Engineer: The target is a DUF1127 domain-containing protein from Paracoccaceae, possibly one domain of a longer protein. The binder is a nanobody, with residues counted straight along the chain rather than by an antibody scheme.

Target sequence: MAYISSHRTNGNVADLLAKVVATVKDALHRRTVYTRTLRELQSLNDRELNDLGMSRASLRHIAHEAAYGL

Starting binder sequence: QVQLQESGGGLVQAGGSLRLSCAASGNLDGMLNMGWYRQAPGKEREFVASIQRSGSTKYADSVKGRFTISRDNAKNTVYLQMNSLKPEDTAVYYCAVDKIDLYLPGGLQRYWGQGTQVTVSS

In silico complex, binder last:
Amino acid sequence: MAYISSHRTNGNVADLLAKVVATVKDALHRRTVYTRTLRELQSLNDRELNDLGMSRASLRHIAHEAAYGL
Amino acid sequence: QVQLQESGGGLVQAGGSLRLSCAASGNLDGMLNMGWYRQAPGKEREFVASIQRSGSTKYADSVKGRFTISRDNAKNTVYLQMNSLKPEDTAVYYCAVDKIDLYLPGGLQRYWGQGTQVTVSS
């Protein structure tokens, strides 16, 4: 049997670590999208929200949709 | 970073119909809604209709019952079906996208298309 198991094992560990890092980065990114979106929308007055076609009651849903999808 | 391509404008007789399209491309992360606005000569640009990602819609009172906004999420394209057109609807129609730009402080941004002329003759 050919010797490459230690490189393949090291490659698998590195691949798993890269996937964990990417997952954490994505989660932090999505949370940032949510909090920034909600903060921006909540800072608008009702006239400004109407110009965007939004209601104040729906702002959390809109921010969640922007960050995580429907 | 967002590009909007509008089409479907033209000349139509009063009582007629037109359908406008607007395709959005580029970085659409953080997109909140798409909408239509219009500007007649010598007037300020005014809201016509908007649609949220959920499908929730809003219309200006002057177009309710005559215009319908819809979208195709797979294509990031919004449509404005304009029925029972009146000479008062004559304007340049602009598509808009509102999004949060994660790289800018306070990052709510609006992007505009180039506009498409709609002319309604009596």

How does the starting design sit?

Analyst: Mostly against target helices, plus the loop around Gly53 and Met54. In CDR1, the binder's Leu32 nestles among target Thr37, Leu41, Met54 and Ile62, while the Asn33 side chain hydrogen-bonds to the backbone of Leu52. Framework Tyr37 does likewise with Asp51. In CDR2, Gln52 reaches the Gly53 backbone and Ile62, Arg53 lies along Glu65, and Lys58 covers Asn50 and Gly53. In CDR3, Asp98 meets Leu52, Ile100 meets Thr37 and Glu40, Leu102 meets His29 and Val33, and Leu108 meets Glu40. The backbones of Leu102 and Leu104 hydrogen-bond to Arg36. All of this is modelled, and whether each change helps, hurts or does nothing is likewise a computed judgment, not a laboratory result.

Engineer: First round: tyrosine in place of Ile100, in CDR3. Tighter or looser predicted binding?

Analyst: Neither, really; the prediction is about level, so the starting design remains the incumbent. Tyr100 keeps Ile100's contacts with target Thr37 and Glu40 and adds Arg36. However, the backbone hydrogen bonds from Leu102 and Leu104 to Arg36 disappear, which may cancel the gain.

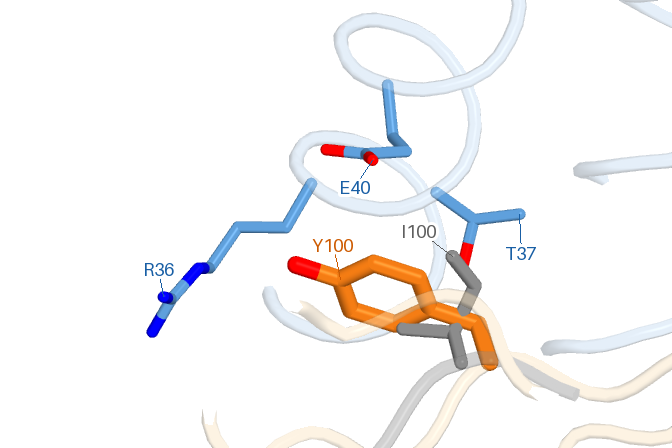
Tyrosine in place of Ile100, with target Arg36, Thr37 and Glu40; the old side chain is gray, the new one orange and the target's residues blue. Each close-up shows one of several predicted models, with close polar atoms joined by dashes; the description keeps to bonds found in a majority of the models.

Engineer: Next, glutamine in place of Asn33, in CDR1. Claim: this variant is predicted to bind better than the incumbent. Agree?

Analyst: Disagree; it is predicted to be about equal, and the incumbent stays. Asn33's side chain hydrogen-bonds to the backbone of target Leu52. Gln33 carries the same amide on a longer chain, but its modelled placement is too uncertain to say whether that bond survives. The contacts don't explain the result.

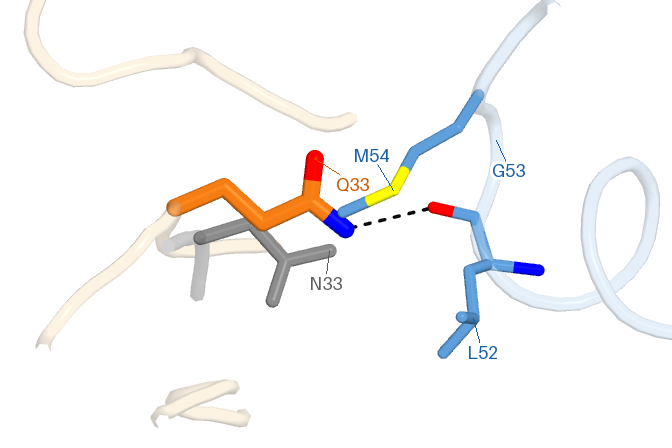
Glutamine in place of Asn33, with target Leu52, Gly53 and Met54.

Engineer: Now four substitutions together: leucine in place of Gln52, tryptophan in place of Arg53, alanine in place of Ser54 and asparagine in place of Pro105. Would they be expected to raise or lower binding?

Analyst: Neither; predicted binding is roughly unchanged, and the incumbent holds. Leu52 keeps the contact with target Ile62 but loses the hydrogen bond to the Gly53 backbone. Trp53 only grazes Glu65, where Arg53 lay firmly, while Ala54 now rests on Glu65. Asn105 finds no lasting partner; Pro105 had only a slight touch on Arg36. Elsewhere, Gly106's backbone gains a hydrogen bond to Arg36 and Leu108 reaches Leu52. Losses and gains may offset, but the round cannot separate them.

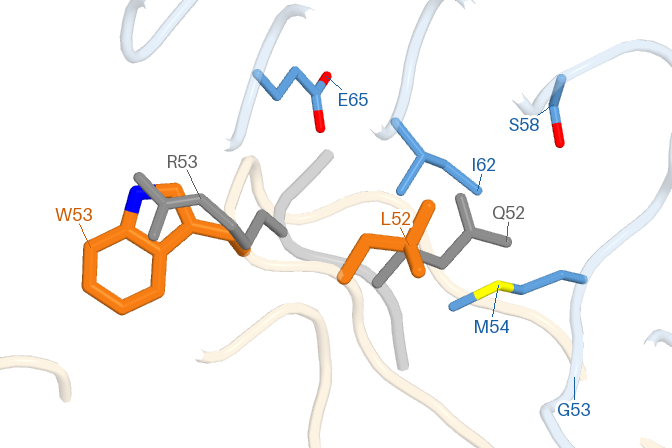
Leucine in place of Gln52 and tryptophan in place of Arg53, with target Gly53, Met54, Ser58, Ile62 and Glu65.

Engineer: Another group: tyrosine in place of Arg53, isoleucine in place of Asp101, arginine in place of Gly106 and phenylalanine in place of Arg110. Would this be considered affinity-maturing?

Analyst: No, it is predicted to erode affinity, so the incumbent stays. Before the change, Arg53 lies against target Glu65, Asp101 and Gly106 lightly meet Arg36, and Arg110 sits near Asp51 and Leu52. The variant's own contacts can't be read reliably. One possible cost is the positive charge removed near Asp51, but no single substitution can be blamed.

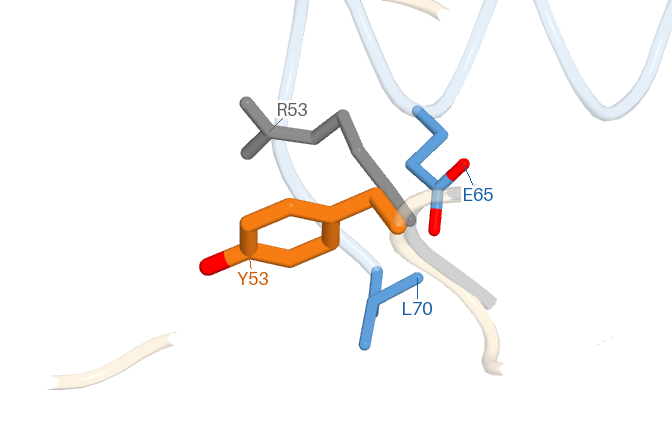
Tyrosine in place of Arg53, the variant laid onto the earlier design's pose, with target Glu65 and Leu70.

Engineer: Phenylalanine in place of Leu102, in CDR3. Tighter or looser?

Analyst: Neither, by prediction; the incumbent is unchanged. Leu102 rests on target His29 and Val33, and its backbone hydrogen-bonds to Arg36. Phe102 is also greasy, though larger, so the site may simply accept either. Its exact placement is unsettled.

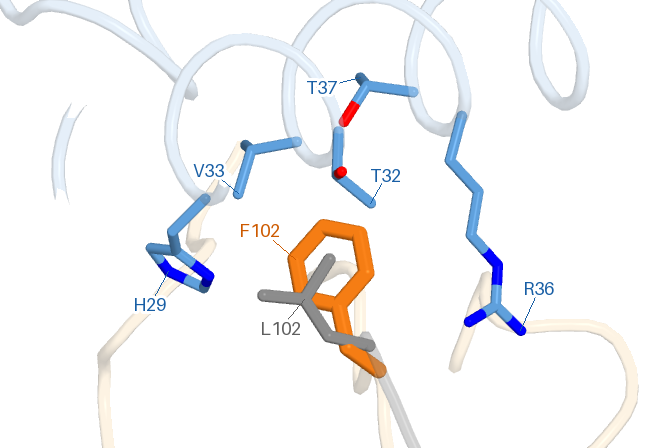
Phenylalanine in place of Leu102, with target His29, Thr32, Val33, Arg36 and Thr37.

Engineer: Isoleucine in place of Arg53, in CDR2. Claim: it is predicted to be a better binder than the incumbent. Agree or disagree?

Analyst: Disagree; it's predicted to be about equal, and the incumbent stays. Arg53 gives up its contact with target Glu65, and Ile53 finds no lasting one of its own. Neighbouring Ser54 moves onto Glu65 instead, which may make up for the loss.

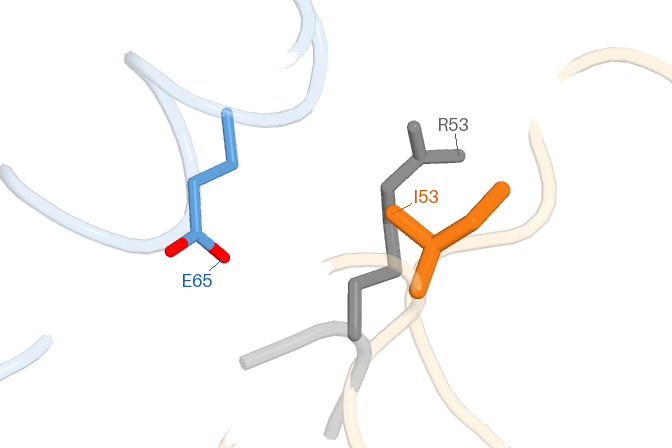
Isoleucine in place of Arg53, with target Glu65.

Engineer: Back to CDR1, with leucine in place of Asn33. Would that raise or lower expected binding?

Analyst: Neither; it would likely leave binding unchanged, and the incumbent stands. The hydrogen bond to the Leu52 backbone goes, leaving Leu33 with light touches on target Leu52 and Met54. Arg53 picks up Ala66. With glutamine also neutral here, that hydrogen bond doesn't look decisive on its own.

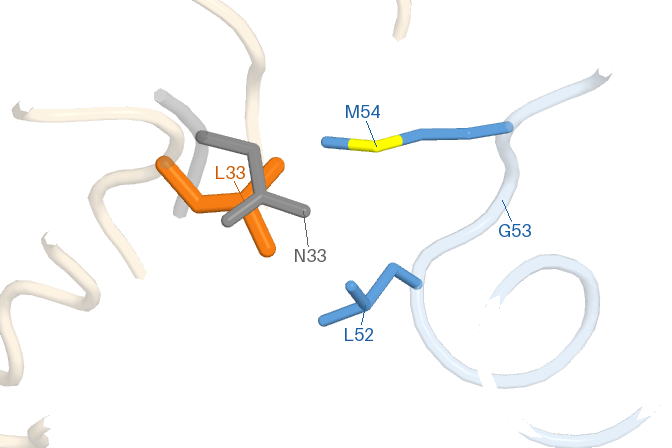
Leucine in place of Asn33, with target Leu52, Gly53 and Met54.

Engineer: Threonine in place of Ser50, at the start of CDR2. Is it affinity-maturing?

Analyst: Yes, it is predicted to mature affinity, and it becomes the incumbent. Ser50 has only slight contact with target Leu52 and Gly53, whereas Thr50 lies squarely against Gly53. The extra methyl group probably supplies that added contact while the hydroxyl is kept.

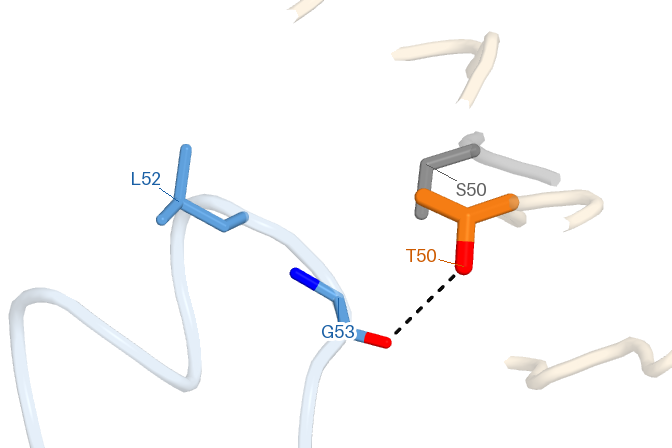
Threonine in place of Ser50, with target Leu52 and Gly53.

Engineer: With Thr50 carried forward, proline in place of Leu32, in CDR1. Tighter or looser?

Analyst: Looser, by prediction, so the Thr50 design stays. In this incumbent, Leu32 sits against target Met54 and Ile62, both hydrophobic. Proline's smaller side chain likely fills that greasy spot less well, though the variant's pose is too unsure to show it.

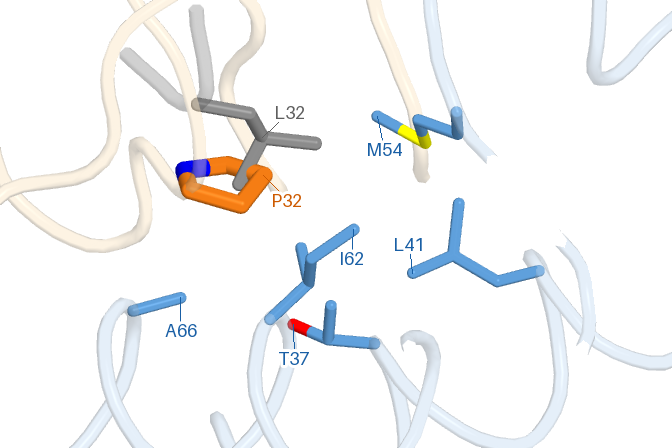
Proline in place of Leu32, with target Thr37, Leu41, Met54, Ile62 and Ala66.

Engineer: Isoleucine in place of Leu108, late in CDR3. Claim: it is the better predicted binder. Agree?

Analyst: Disagree; it's predicted to be about equal, and the incumbent remains. Leu108 lightly meets target Glu40, Leu44 and Leu52, while Ile108 settles against Leu41. At the same time Thr50 loses its contact with Gly53, so one gain may be paying for one loss.

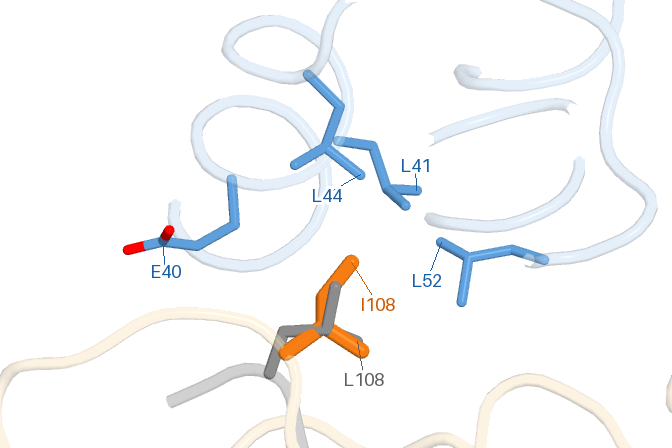
Isoleucine in place of Leu108, with target Glu40, Leu41, Leu44 and Leu52.

Engineer: Four at once: serine in place of Thr50, tryptophan in place of Gln52, threonine in place of Ser54 and lysine in place of Gly107. Raise or lower?

Analyst: Lower it, most likely, and by a wide margin; the incumbent stays. It has Thr50 on target Gly53, Gln52 on Ile62, Ser54 hydrogen-bonded to Glu65, and Gly107 close to Arg36 and Glu40. None of the replacements has a dependable placement. Serine undoes a change predicted to help, but the size of the drop can't be assigned to any one substitution.

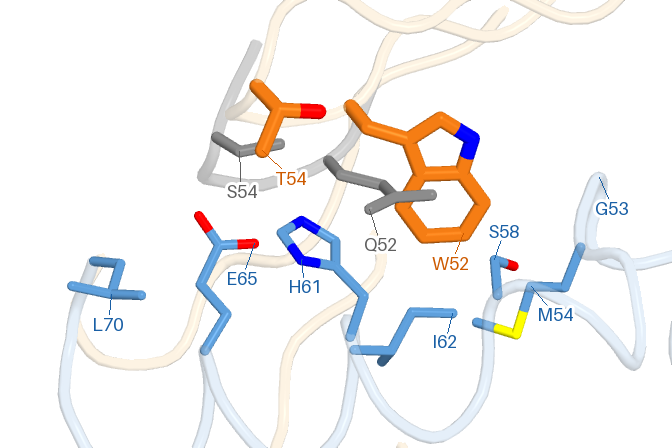
Tryptophan in place of Gln52 and threonine in place of Ser54, with target Gly53, Met54, Ser58, His61, Ile62, Glu65 and Leu70.

Engineer: A single substitution: glycine in place of Arg110, at the end of CDR3. Would it mature affinity?

Analyst: No, it is predicted to erode affinity, and the incumbent holds. Arg110's side chain hydrogen-bonds to the backbone of target Asp51. Glycine has no side chain to do that and no positive charge to offer an acidic neighbour, which likely accounts for the loss.

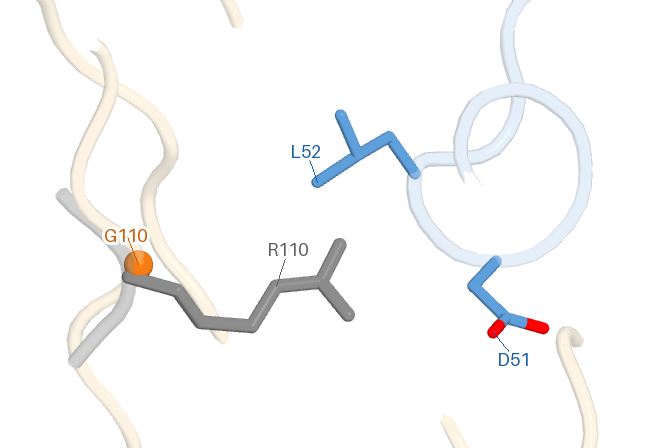
Glycine in place of Arg110, with target Asp51 and Leu52.

Engineer: Asparagine in place of Gly30, in CDR1. Tighter or looser?

Analyst: Tighter, by prediction, and it is the new incumbent, alongside Thr50. Gly30 makes no lasting contact; Asn30 rests on target Val33. Simply having a side chain there probably adds useful surface.

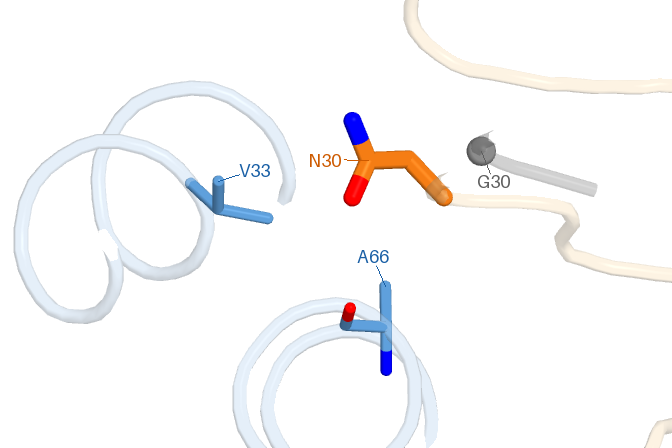
Asparagine in place of Gly30, with target Val33 and Ala66.

Engineer: On top of Asn30 and Thr50, another four: leucine in place of Asn33, asparagine in place of Arg53, valine in place of Asp98 and asparagine in place of Leu108. Claim: a better predicted binder. Agree?

Analyst: Disagree; it is predicted to bind worse, and the incumbent stays. There, Asn33 and Arg53 hydrogen-bond to the backbones of target Leu52 and Glu65, Asp98 lies on Leu52, and Leu108 skims Glu40, Leu44 and Leu52. The variant's contacts are unreadable. Polar Asn108 near two leucines is a plausible weak point, but it is not isolated.

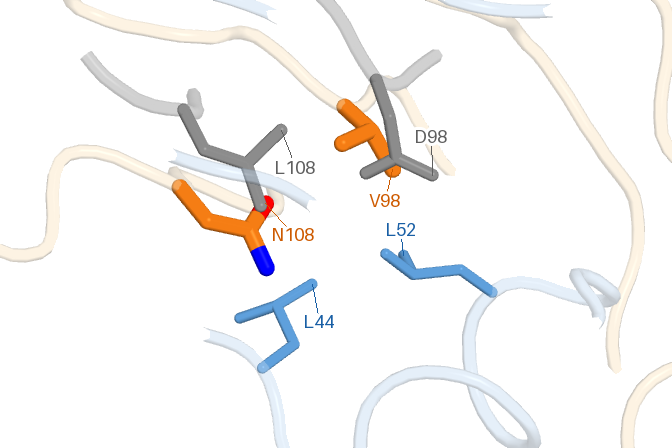
Asparagine in place of Leu108 and valine in place of Asp98, with target Leu44 and Leu52.

Engineer: Tyrosine in place of Ile100 again, now on the current incumbent. Raise or lower?

Analyst: Neither; expected binding is again about the same, so Ile100 stays. Tyr100 gains target Arg36 and keeps Thr37 but gives up Glu40. Leu102 picks up Thr32, and Leu108 takes over at Glu40. These look like exchanged contacts rather than a clear net gain.

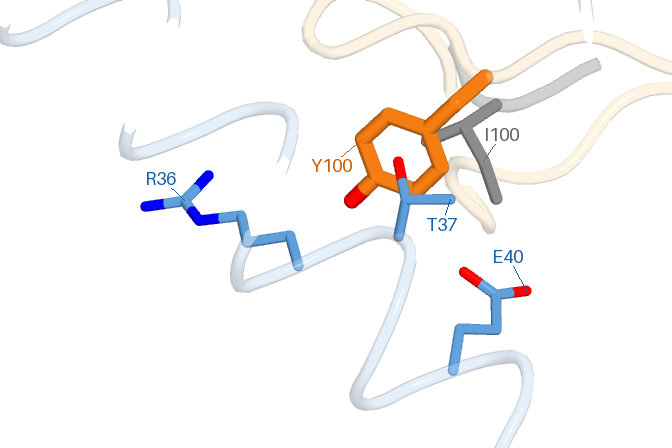
Tyrosine in place of Ile100 on the later incumbent, with target Arg36, Thr37 and Glu40.

Engineer: Alanine in place of Ser54, phenylalanine in place of Leu102, valine in place of Gly106 and alanine in place of Gly107. Affinity-maturing?

Analyst: No, the prediction is eroded affinity, and the incumbent stays. Phe102 meets target Val33 and Arg36 just as Leu102 does. Ala54 touches Glu65 and Leu70 lightly, where Ser54 touched His61 and Glu65. Val106 loses Gly106's faint contacts with Arg36 and Glu40, though Ala107 now rests on Glu40. Asp98 also comes off Leu52. These modest shifts don't clearly explain the drop.

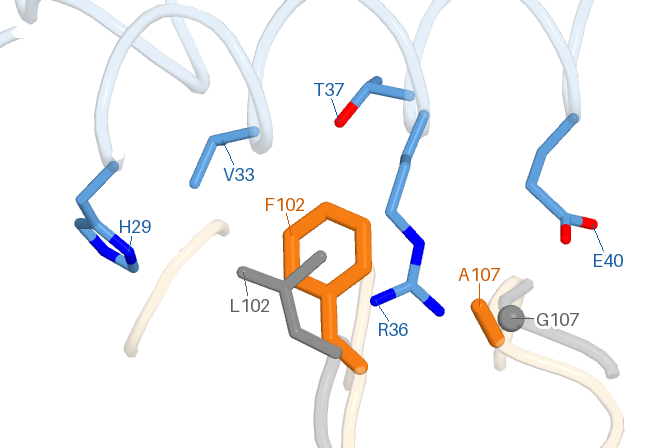
Phenylalanine in place of Leu102 and alanine in place of Gly107, with target His29, Val33, Arg36, Thr37 and Glu40.

Engineer: Leucine in place of Arg53, valine in place of Asp98, tyrosine in place of Ile100 and isoleucine in place of Leu108. Tighter or looser?

Analyst: Tighter, by prediction, and by a large step; all four are carried forward. Leu53 swaps a hydrogen bond to the Glu65 backbone for contact with target Gly69 and Leu70. Val98 only skims Leu52 and Met54. Tyr100 spans Val33, Arg36 and Thr37. Ile108 lies on Glu40 and Leu41, and its backbone hydrogen-bonds to Glu40. Elsewhere, Asn30 gains a hydrogen bond to the Ala66 backbone, Leu32 reaches Ala66, and Lys58 reaches Met54. Tyr100 and Ile108 were each neutral alone, so the gain may depend on the combination; no single substitution can claim it.

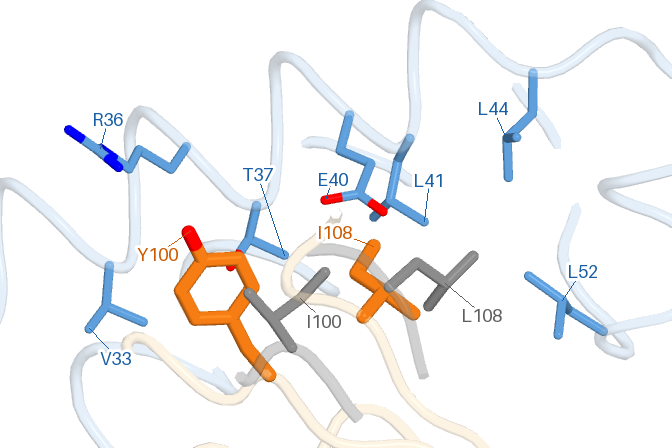
Tyrosine in place of Ile100 and isoleucine in place of Leu108, with target Val33, Arg36, Thr37, Glu40, Leu41, Leu44 and Leu52.

Engineer: On that new incumbent: leucine in place of Asn33, histidine in place of Thr50, threonine in place of Lys58 and threonine in place of Ile108. Claim: a better predicted binder. Agree?

Analyst: Disagree; it is predicted to bind far worse, and the incumbent stays. Four working positions change together: Asn33 on the Leu52 backbone, Thr50 on target Gly53, Lys58 hydrogen-bonded to Asn50, and Ile108 against Glu40 and Leu41. Thr108 is smaller and more polar than isoleucine, which may suit Leu41 less well. The variant has no trustworthy pose, and the blame can't be divided.

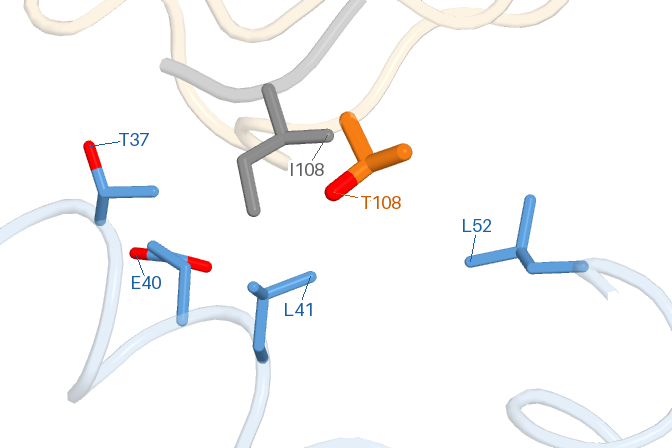
Threonine in place of Ile108, with target Thr37, Glu40, Leu41 and Leu52.

Engineer: Arginine in place of Asn30, isoleucine in place of Thr50, leucine in place of Ser54 and threonine in place of Arg110. Raise or lower?

Analyst: Lower it, most likely, and by a lot; the incumbent is kept. It has Asn30 on Val33 and the Ala66 backbone, Thr50 on Gly53, Ser54 hydrogen-bonded to Glu65, and Arg110 in a salt bridge with target Asp51. Threonine can't carry that charge, which fits the loss seen with glycine at 110. The other three may contribute too, and the new contacts can't be read.

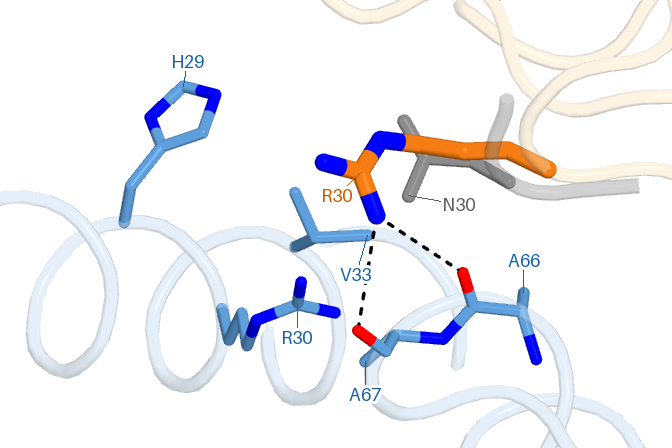
Arginine in place of Asn30, with target His29, Arg30, Val33, Ala66 and Ala67.

Engineer: Which design stands as the overall best?

Analyst: The one with Asn30, Thr50, Leu53, Val98, Tyr100 and Ile108. It is predicted to bind far better than the starting design, with a confidently modelled interface.

Best design sequence: QVQLQESGGGLVQAGGSLRLSCAASGNLDNMLNMGWYRQAPGKEREFVATIQLSGSTKYADSVKGRFTISRDNAKNTVYLQMNSLKPEDTAVYYCAVVKYDLYLPGGIQRYWGQGTQVTVSS

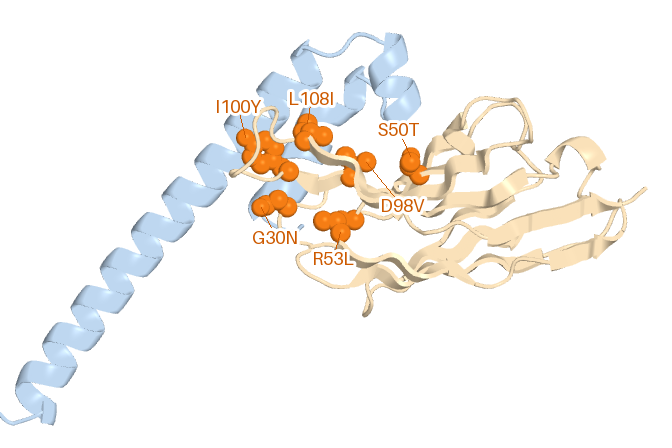
The whole final complex, with the target pale blue, the binder pale orange and the side chains that differ from the start as orange spheres.

Engineer: So what does this target want from a binder?

Analyst: The predictions favor a greasy CDR1 anchor, with Leu32 among Thr37, Leu41, Met54, Ile62 and Ala66; proline there is predicted to hurt. They favor a positive charge at 110 facing Asp51, since every variant lacking Arg110 falls, including the one that changes nothing else. Small, well-fitted side chains help at two places: Thr50 against Gly53 and Asn30 beside Val33 and Ala66, each predicted to help alone.

Engineer: And the less certain positions?

Analyst: Leu53, Val98, Tyr100 and Ile108 are favored as a set. Arg53 seems dispensable, as isoleucine there is neutral. At 108, a greasy side chain looks safer than asparagine or threonine, though both were tried only in groups. Position 33 tolerates glutamine or leucine alone, and 102 tolerates phenylalanine. Lys58, which meets Asn50, and Ser54, which meets Glu65, are worth keeping on present evidence, as are the glycines at 106 and 107, but no round isolates them. Above all, the predictions advise against changing several contact residues at once: most such groups fall, and they rarely reveal why.